# Redesigning an Antibody Interface on the Ribosomal Silencing Factor RsfS

The target is the ribosomal silencing factor RsfS from Planctomycetota.

Target sequence: MAERQQASRELACLAAQSCADLKGKDTLVLDMTPVTPIVDFFVITTATSGRQMRAIAEEVEQLMKKRGSRPRVGVEGRQSETWILQDYGDIVLHVFSREGRELYDLEHLWGDATVTDWQPIAKKLAETAQ

The starting binder is an antibody Fv, with a heavy chain (HC) and a light chain (LC), each numbered sequentially along the sequence shown: VH: QVQLQQSGAELVKPGASVKISCKASGYGNDYPFRNWVKQRPGKGLEWIGQIIPALGIINYNGKFKGKATLTADKSSSTAYMQFSSLTSEDSAVYFCARDDEDPFRGMAYWGQGTTLTVSS VL: DIQMTQTTSSLSASLGDRVSISCRASQDIKNKLNWYQQKPDGTVKLLIHYASKLQSGVPSRFSGSGFGTDYSLTITNLEQEDIATYFCQQSRRLPLTFGAGTKLEIK

Predicted complex (target, then binder):
Amino acid sequence: MAERQQASRELACLAAQSCADLKGKDTLVLDMTPVTPIVDFFVITTATSGRQMRAIAEEVEQLMKKRGSRPRVGVEGRQSETWILQDYGDIVLHVFSREGRELYDLEHLWGDATVTDWQPIAKKLAETAQ
Amino acid sequence: QVQLQQSGAELVKPGASVKISCKASGYGNDYPFRNWVKQRPGKGLEWIGQIIPALGIINYNGKFKGKATLTADKSSSTAYMQFSSLTSEDSAVYFCARDDEDPFRGMAYWGQGTTLTVSS
Amino acid sequence: DIQMTQTTSSLSASLGDRVSISCRASQDIKNKLNWYQQKPDGTVKLLIHYASKLQSGVPSRFSGSGFGTDYSLTITNLEQEDIATYFCQQSRRLPLTFGAGTKLEIK
Repeated sequence: MAERQQASRELACLAAQSCADLKGKDTLVLDMTPVTPIVDFFVITTATSGRQMRAIAEEVEQLMKKRGSRPRVGVEGRQSETWILQDYGDIVLHVFSREGRELYDLEHLWGDATVTDWQPIAKKLAETAQ
Repeated sequence: QVQLQQSGAELVKPGASVKISCKASGYGNDYPFRNWVKQRPGKGLEWIGQIIPALGIINYNGKFKGKATLTADKSSSTAYMQFSSLTSEDSAVYFCARDDEDPFRGMAYWGQGTTLTVSS
Repeated sequence: DIQMTQTTSSLSASLGDRVSISCRASQDIKNKLNWYQQKPDGTVKLLIHYASKLQSGVPSRFSGSGFGTDYSLTITNLEQEDIATYFCQQSRRLPLTFGAGTKLEIK
């Protein structure tokens, strides 16, 4: 159980790094286990165009497939200019426009969720893979 | 196409609790928000809150926090709204409504409404 | 919270007329404005999203316009079936909020 959650957290942090690599802004990893039993982590990022939104979503999907062995189990908003959602079971990716991000005010809306400091974790994972 | 079917009218006494259901059928999945809206004569429409049934993620209008509780059953595509400590101010028609693709595009699909009457 | 104001609560017009229904937001909502029609039997239908985008299946005699804080719904060539109450609603910020409605009657 602890090993599964650690693996889920690590993969969520890698997904956040992928978002940032594709110039996603204000990327967050939220631990959702205090909020719902269904999802462990949200990975949330902000994009400036529909093209960028889809590029981020595609990159994360490849990561989840290749590194995480996690097929996508659900999707919403594939052609949206405001919000793409991709469900991988334990991890859900949210790609927002700035306006979609402001509507939901994610830091304050899900106040029981814990913010994960994802950057050190992703950096450590990149170093150990060398 | 999506269809939303709500449970029938309720007549209850003050202080009671009631649970209203909203079942989705037709196209789609349970990732779009299922919204709840209150309508009283003279007060217009008030948004109560919303739930993503597939994820159990809920946003409340602060006015209804503590009054309304939103839940969902993913296996039946049914969303629920429960009220506690009912008063005459809670007498209204309650709608469920679903976004199409994103919340900025409005509530594209509406249930038929459920009349709640709180009477002593 | 963003307040939505529809100053005209009711409006009478004749068949074939053109009418406009106004809606004002308490702050800039950046065209995140939707219009709904509620028929006398209580059924609700989304007409317009993003201030001016017509929903599929809605007659072209309905149109929306505006920006910033000031929006309007225009109905041309009024028909008997247009007897309804019309609500605006903003999606810029939570909580989602509605105008008080404008009831349209045909003489």

All structures here are computed, and each change in binding reflects how a structure prediction model scores that variant's interface; nothing has been measured.

## Trial 1: Leucine in Place of LC Ser91

The first trial puts leucine in place of LC Ser91, in CDR-L3. The variant is far inferior to the starting design by the score, so the starting design remains the template. Ser91 makes only a marginal contact with the target's Leu103. With leucine there, the model no longer settles on a binding pose it trusts, so no new contacts can be read. A plausible reason is size: leucine is much bulkier than serine, and this spot may have little room for it.

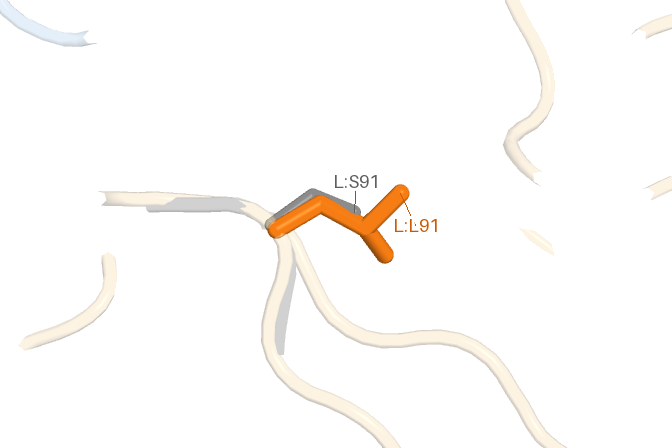
LC Ser91 (gray) and its leucine replacement (orange), laid onto the earlier pose; target residues would be blue, but none is close enough to be drawn. These views use one predicted model apiece and draw its polar contacts as dashes; only those that persist from model to model count as bonds in the text.

## Trial 2: Phenylalanine in Place of HC Tyr31, Threonine in Place of HC Ile58

Two swaps are made together: phenylalanine for HC Tyr31 in CDR-H1, and threonine for HC Ile58 in CDR-H2. The pair ranks worse than the template and is not kept. Tyr31 lies against the target's Gly74, Glu76, Leu85 and Asp87, and also hydrogen-bonds to Asp87. Ile58 only grazes the target's Trp110. The variant has no reliable pose, so the loss cannot be divided between the swaps. Phenylalanine lacks tyrosine's hydroxyl group, and losing that polar contact may contribute.

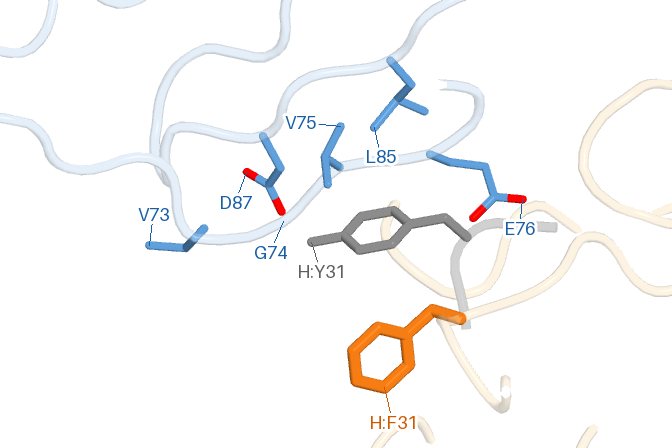
Phenylalanine in place of HC Tyr31, laid onto the earlier pose, with the target's Val73, Gly74, Val75, Glu76, Leu85 and Asp87.

## Trial 3: Valine in Place of HC Asn59

Valine replaces HC Asn59, in CDR-H2. The modelled interaction is neither clearly stronger nor weaker, and the template stays as it is. Asn59 sits at the edge of the target's Tyr104, Leu109 and Trp110, whereas the nonpolar valine packs against Tyr104.

Other contacts shift as well. HC Leu55 now reaches the target's Leu85 and HC Pro103 reaches Thr82, while HC Asn29 loses its hydrogen bond to Glu76 and HC Tyr31 loses its contacts with Leu85 and its hydrogen bond to Asp87. These gains and losses may roughly cancel.

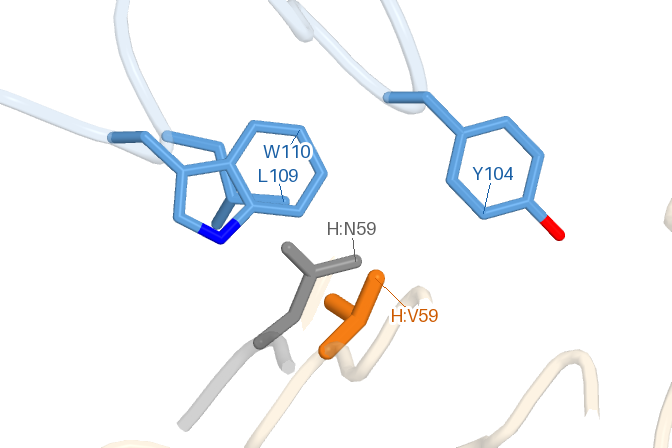
Valine in place of HC Asn59, with the target's Tyr104, Leu109 and Trp110.

## Trial 4: Histidine in Place of HC Asp102

Histidine takes the place of HC Asp102, in CDR-H3. This variant is expected to be a far weaker binder, and the template is unchanged. Asp102 hydrogen-bonds to the target's Thr82. The histidine variant gives no dependable pose, so it is unclear what, if anything, replaces that bond. The swap changes charge, size and shape at once, and the contacts do not show which of these matters.

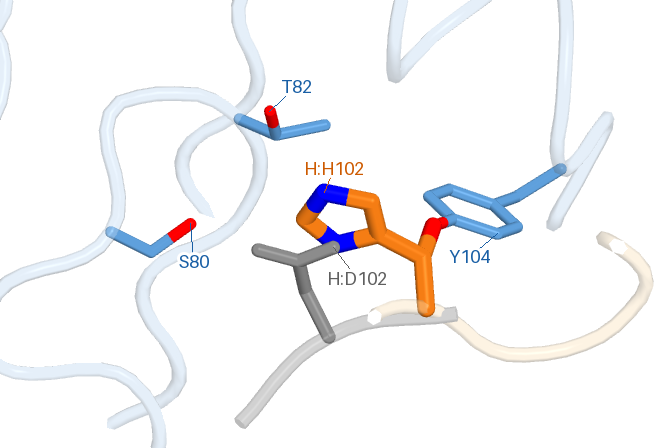
Histidine in place of HC Asp102, with the target's Ser80, Thr82 and Tyr104.

## Trial 5: Valine in Place of HC Pro103

Next along CDR-H3, valine replaces HC Pro103. The variant ranks far worse, and the template keeps its proline. Pro103 packs among the target's Trp83, Leu103 and Tyr104, a largely nonpolar, aromatic setting. With valine, the model loses confidence in how the two proteins meet. Valine is nonpolar too, so a change in polarity does not account for the drop, and the contacts offer no further explanation.

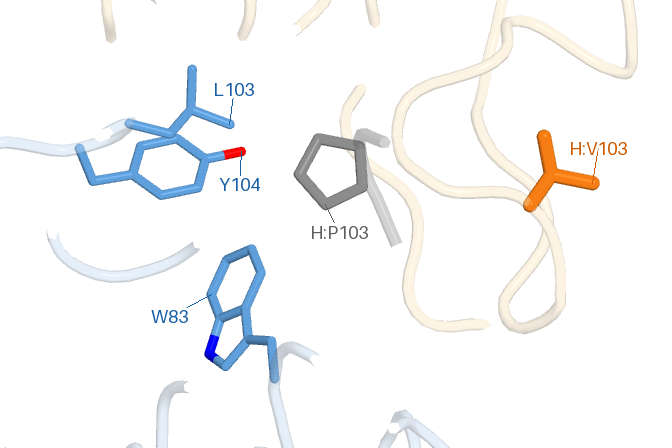
Valine in place of HC Pro103, laid onto the earlier pose, with the target's Trp83, Leu103 and Tyr104.

## Trial 6: Lysine in Place of HC Asp100

Lysine replaces HC Asp100, at the start of the same loop, reversing the charge. By the score the variant is inferior, and the swap is dropped. Asp100 only brushes the target's Glu76, and lysine makes no lasting contact at all. Elsewhere, HC Asp102 packs against the target's Thr82 and LC Lys32 against Glu99, while LC Leu94 loses Tyr104. A positive charge might have been expected to suit the acidic Glu76, but the model shows no such pairing. These small changes do not explain the result.

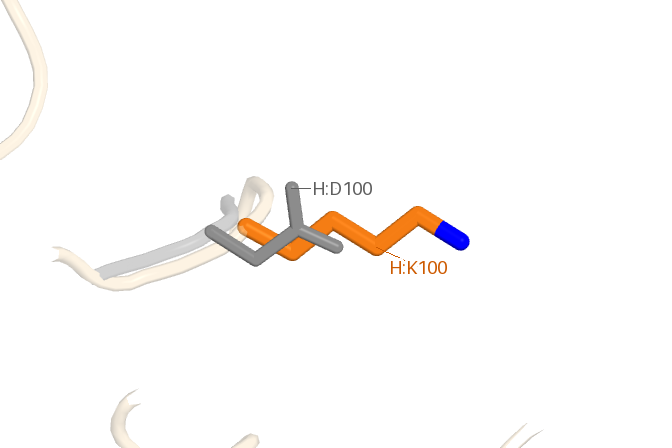
Lysine in place of HC Asp100; no target residue is close enough to be drawn.

## Trial 7: Valine in Place of HC Pro32, Tryptophan in Place of HC Phe33

Two neighbours in CDR-H1 change together: valine for HC Pro32 and tryptophan for HC Phe33. The modelled interaction gets stronger, and both swaps enter the template. Valine keeps proline's packing on the target's Glu76. Tryptophan keeps phenylalanine's packing on Trp83 and Tyr104 and adds a hydrogen bond to Tyr104.

That added bond may help, since tryptophan is both aromatic and able to hydrogen-bond, but the trial does not separate the two swaps. There are costs too: HC Asn29 loses its hydrogen bond to Glu76, and HC Glu101 now sits close to that same residue, negative charge facing negative charge.

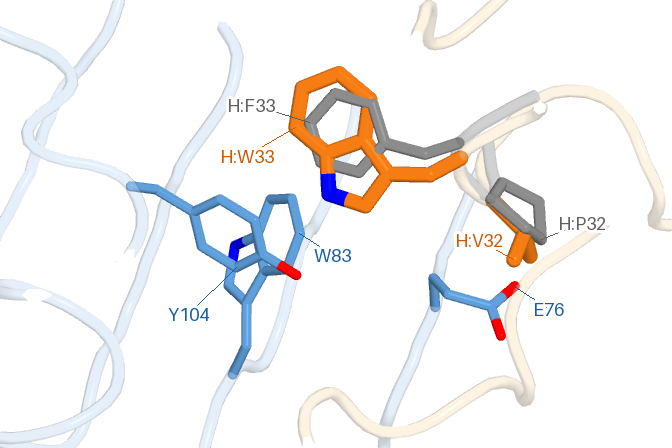
Tryptophan in place of HC Phe33 and valine in place of HC Pro32, with the target's Glu76, Trp83 and Tyr104.

## Trial 8: Asparagine in Place of HC Glu101

Asparagine replaces HC Glu101, in CDR-H3. It ranks better than the template and is carried forward. In the template, Glu101 packs on the target's Glu76 despite their like charges. Asparagine touches Glu76 and Gly77 only lightly, so the improvement does not come with more contact. The likelier reason is electrostatic: asparagine is polar but uncharged, which removes the repulsion.

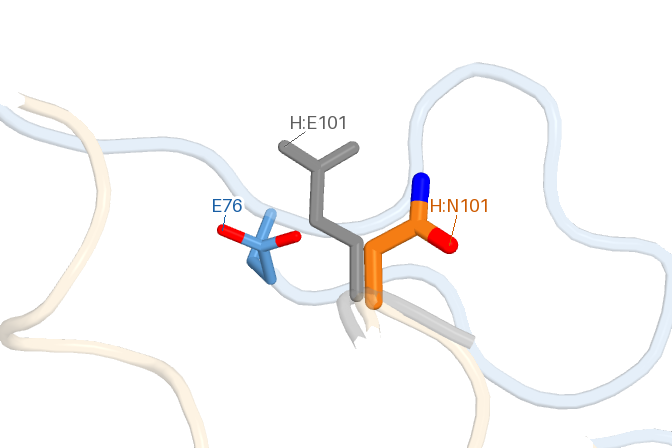
Asparagine in place of HC Glu101, with the target's Glu76.

## Trial 9: Proline in Place of HC Asp102

Proline now replaces HC Asp102, the position where histidine was tried earlier. The variant is superior by the score and becomes the template. Asp102 hydrogen-bonds to the target's Ser80 and Thr82; proline gives up both bonds and packs on Thr82 and Trp83 instead. Its compact, nonpolar ring may suit the face of Trp83. Losing aspartate's hydrogen bonding is therefore not enough by itself to explain histidine's poor result.

The whole pose shifts, so the gain may not be purely local. HC Trp33 moves from the target's Trp83 to Trp110, HC Val32 picks up Trp83, and HC Ile57 reaches Thr36. In exchange, HC Ile52 loses Trp83 and HC Asn59 loses Leu109.

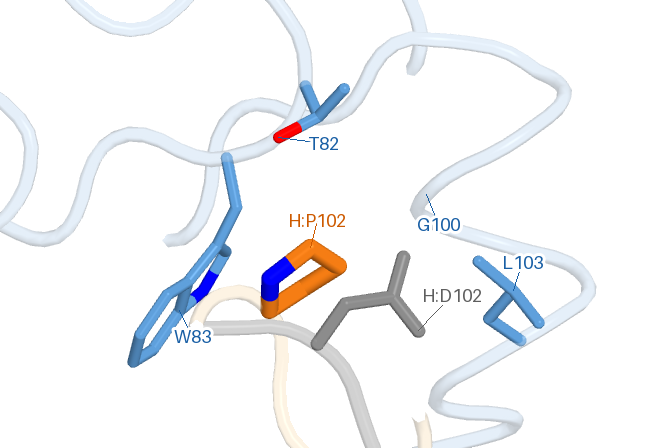
Proline in place of HC Asp102, the old binder laid onto the new pose, with the target's Thr82, Trp83, Gly100 and Leu103.

## Trial 10: Phenylalanine in Place of HC Trp33

This trial returns phenylalanine to HC position 33, leaving the rest of the template alone. It is predicted to be a weaker binder, so tryptophan stays. Trp33 packs on the target's Tyr104 and Trp110 and hydrogen-bonds to Tyr104. Phenylalanine keeps only Trp110. It is smaller and its side chain cannot hydrogen-bond in the same way, which fits the loss of Tyr104.

HC Asn101 also loses a hydrogen bond to Glu76, although HC Asn29 now packs there and the backbone of HC Leu55 hydrogen-bonds to Thr36.

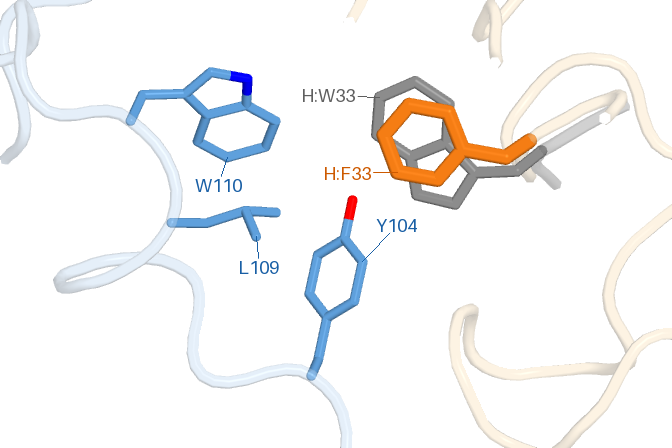
Phenylalanine in place of HC Trp33, with the target's Tyr104, Leu109 and Trp110.

## Trial 11: Valine in Place of HC Leu55

Valine replaces HC Leu55, at the tip of CDR-H2. The variant ranks far worse and the template keeps leucine. Leu55 makes light contact with the target's Ile38, Val39, Asp87 and Val92. With valine the model finds no pose it can stand behind. Both side chains are nonpolar, so size is the plainer suspect: the shorter valine may fill this patch less well.

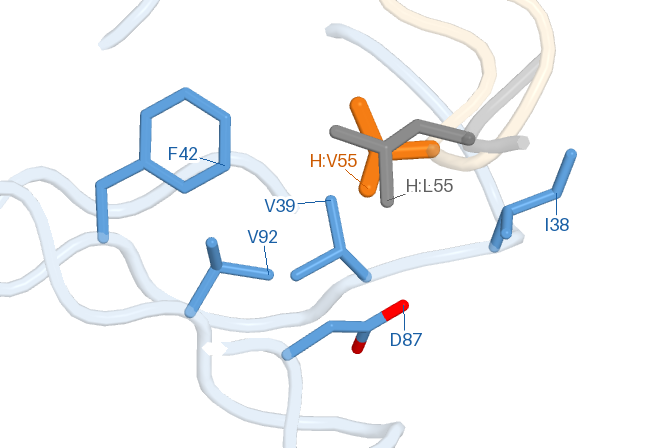
Valine in place of HC Leu55, with the target's Ile38, Val39, Phe42, Asp87 and Val92.

## Trial 12: Arginine in Place of HC Gly28, Alanine in Place of HC Ile57

Arginine replaces HC Gly28 in CDR-H1 while alanine replaces HC Ile57 in CDR-H2. Together they make the modelled interaction much weaker, and neither is kept. Arginine, like glycine, only skims the target's Glu76. Ile57 packs on Thr36, Phe42 and Trp110; alanine touches Val35, Thr36 and Trp110 only faintly. Its small side chain probably leaves that nonpolar surface poorly covered, though arginine's share of the loss is unknown.

HC Trp33 also loses Tyr104 and HC Asn59 its hydrogen bond to Trp110. New packing by HC Ile52 on Trp110, and backbone hydrogen bonds from HC Leu55 and Gly56 to Thr36, do not make up the difference.

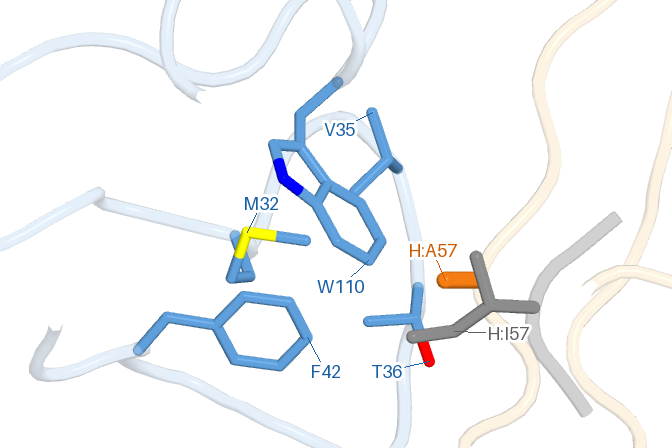
Alanine in place of HC Ile57, with the target's Met32, Val35, Thr36, Phe42 and Trp110.

## Trial 13: Tyrosine in Place of HC Gly28, Glutamate in Place of HC Tyr31

Both swaps fall in CDR-H1: tyrosine for HC Gly28 and glutamate for HC Tyr31. The pair is far inferior by the score, and the template is untouched. Gly28 lies at the margin of the target's Glu76, while Tyr31 packs on Gly74, Glu76, Leu85 and Asp87 and hydrogen-bonds to Asp87. No trustworthy pose emerges for the variant. Glutamate would bring a negative charge towards Glu76 and Asp87, a likely source of repulsion, but the effect of tyrosine at position 28 is not isolated.

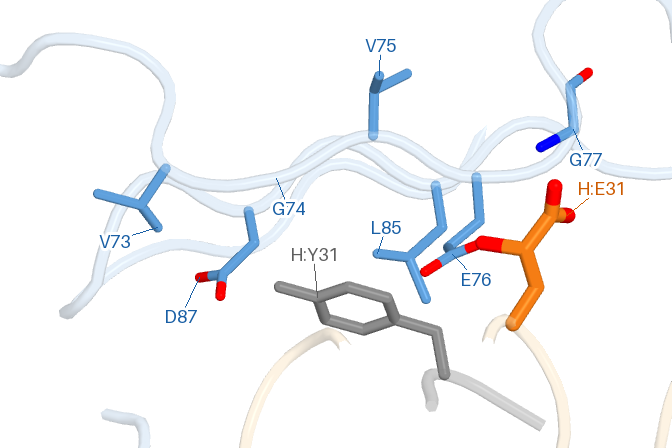
Glutamate in place of HC Tyr31, with the target's Val73, Gly74, Val75, Glu76, Gly77, Leu85 and Asp87.

## Trial 14: Tyrosine in Place of HC Leu55

Where valine was tried before, tyrosine now replaces HC Leu55. The variant ranks worse, and leucine is retained. Tyrosine actually gains visible contacts: it packs on the target's Val39, Phe42 and Val92, and its backbone hydrogen-bonds to Thr36. However, HC Ile57 loses its packing on Phe42. The larger ring may be displacing a contact that already works, so more contact at one residue need not mean a better predicted interface.

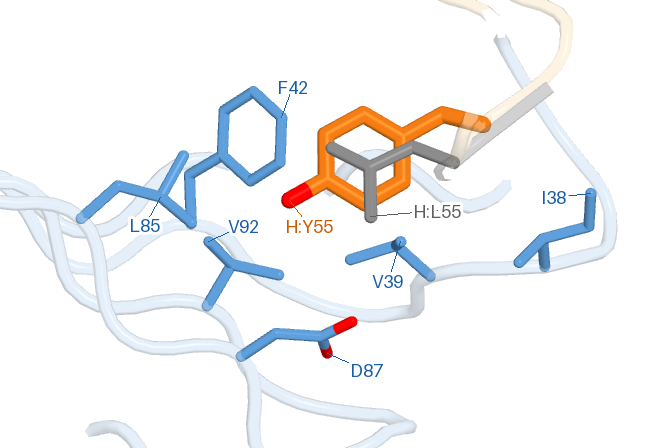
Tyrosine in place of HC Leu55, with the target's Ile38, Val39, Phe42, Leu85, Asp87 and Val92.

## Trial 15: Tryptophan in Place of HC Asn101, Asparagine in Place of LC Lys32

Tryptophan replaces HC Asn101 in CDR-H3, and asparagine replaces LC Lys32 in CDR-L1. The double variant is expected to be a weaker binder and is set aside. Asn101 hydrogen-bonds to the target's Glu76 and packs on Trp83. Tryptophan spreads over Glu76, Gly77, Trp83 and Leu85 and hydrogen-bonds to the backbone of Trp83. On the light chain, Lys32 gives up its hydrogen bond to the backbone of Glu102, and asparagine merely grazes Leu103.

HC Trp33 loses Tyr104 entirely and HC Val32 loses Trp83, despite new contacts from HC Leu55, Ile57 and Pro102. The bulk of tryptophan may disturb its neighbours, but the two swaps cannot be judged apart.

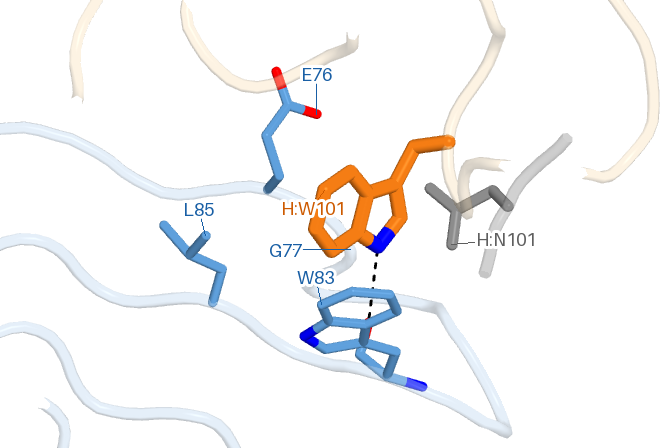
Tryptophan in place of HC Asn101, with the target's Glu76, Gly77, Trp83 and Leu85.

## Trial 16: Glutamine in Place of HC Phe104

Glutamine replaces HC Phe104, in CDR-H3. The score hardly moves, and the template is kept. Phe104 packs on the target's Tyr104 and Leu109; the polar glutamine gives up both and only brushes Leu103. Meanwhile LC Lys53 forms a salt bridge with Glu99, which may offset the lost packing.

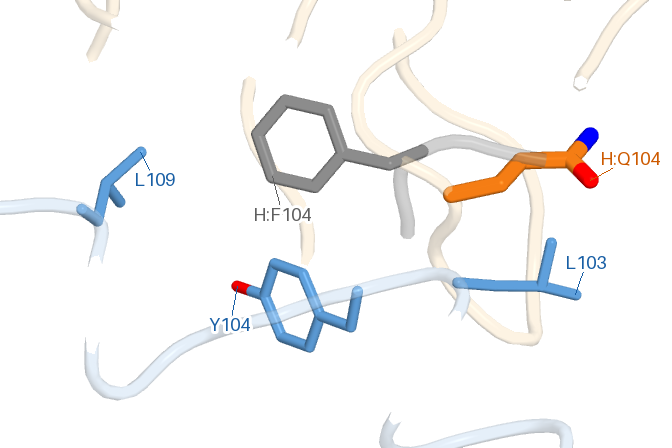
Glutamine in place of HC Phe104, with the target's Leu103, Tyr104 and Leu109.

## The Best Design

The overall best is the template set in Trial 9. It carries valine at HC 32, tryptophan at HC 33, asparagine at HC 101 and proline at HC 102, and is predicted to bind far more strongly than the starting design.

Best design: VH: QVQLQQSGAELVKPGASVKISCKASGYGNDYVWRNWVKQRPGKGLEWIGQIIPALGIINYNGKFKGKATLTADKSSSTAYMQFSSLTSEDSAVYFCARDDNPPFRGMAYWGQGTTLTVSS VL: DIQMTQTTSSLSASLGDRVSISCRASQDIKNKLNWYQQKPDGTVKLLIHYASKLQSGVPSRFSGSGFGTDYSLTITNLEQEDIATYFCQQSRRLPLTFGAGTKLEIK

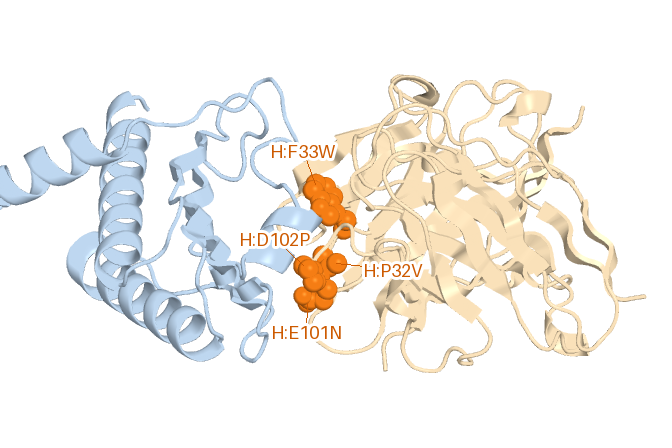
The whole complex, target pale blue and binder pale orange, with the side chains that differ from the start as orange spheres.

## What This Target Wants from a Binder

The predictions favor a heavy-chain interface built around the target's aromatic residues. At HC 33, tryptophan is preferred to phenylalanine in the improved template, where it engages Tyr104 and Trp110. HC 102 favors compact, nonpolar proline beside Thr82 and Trp83, and HC 103 favors proline over valine, though the contacts do not say why.

Near Glu76, the predictions favor avoiding negative charge: asparagine outranks glutamate at HC 101. Bulky tryptophan there looks unpromising, but it was tried only alongside a light-chain swap. Simply reversing charge is no remedy either, as lysine at HC 100 shows.

In CDR-H2, HC 55 favors leucine over both the smaller valine and the larger tyrosine. HC 57 probably needs a sizeable nonpolar side chain for Thr36, Phe42 and Trp110, and HC 31 probably suits tyrosine, which can pack and also hydrogen-bond to Asp87. The evidence at both positions comes from paired swaps, so it is less certain.

HC 59 and HC 104 look more tolerant, since valine and glutamine there leave the score about level. On the light chain, position 91 favors small serine over leucine. The broader lesson is to judge a swap by the whole predicted interface: a new contact helps little if its neighbours lose theirs.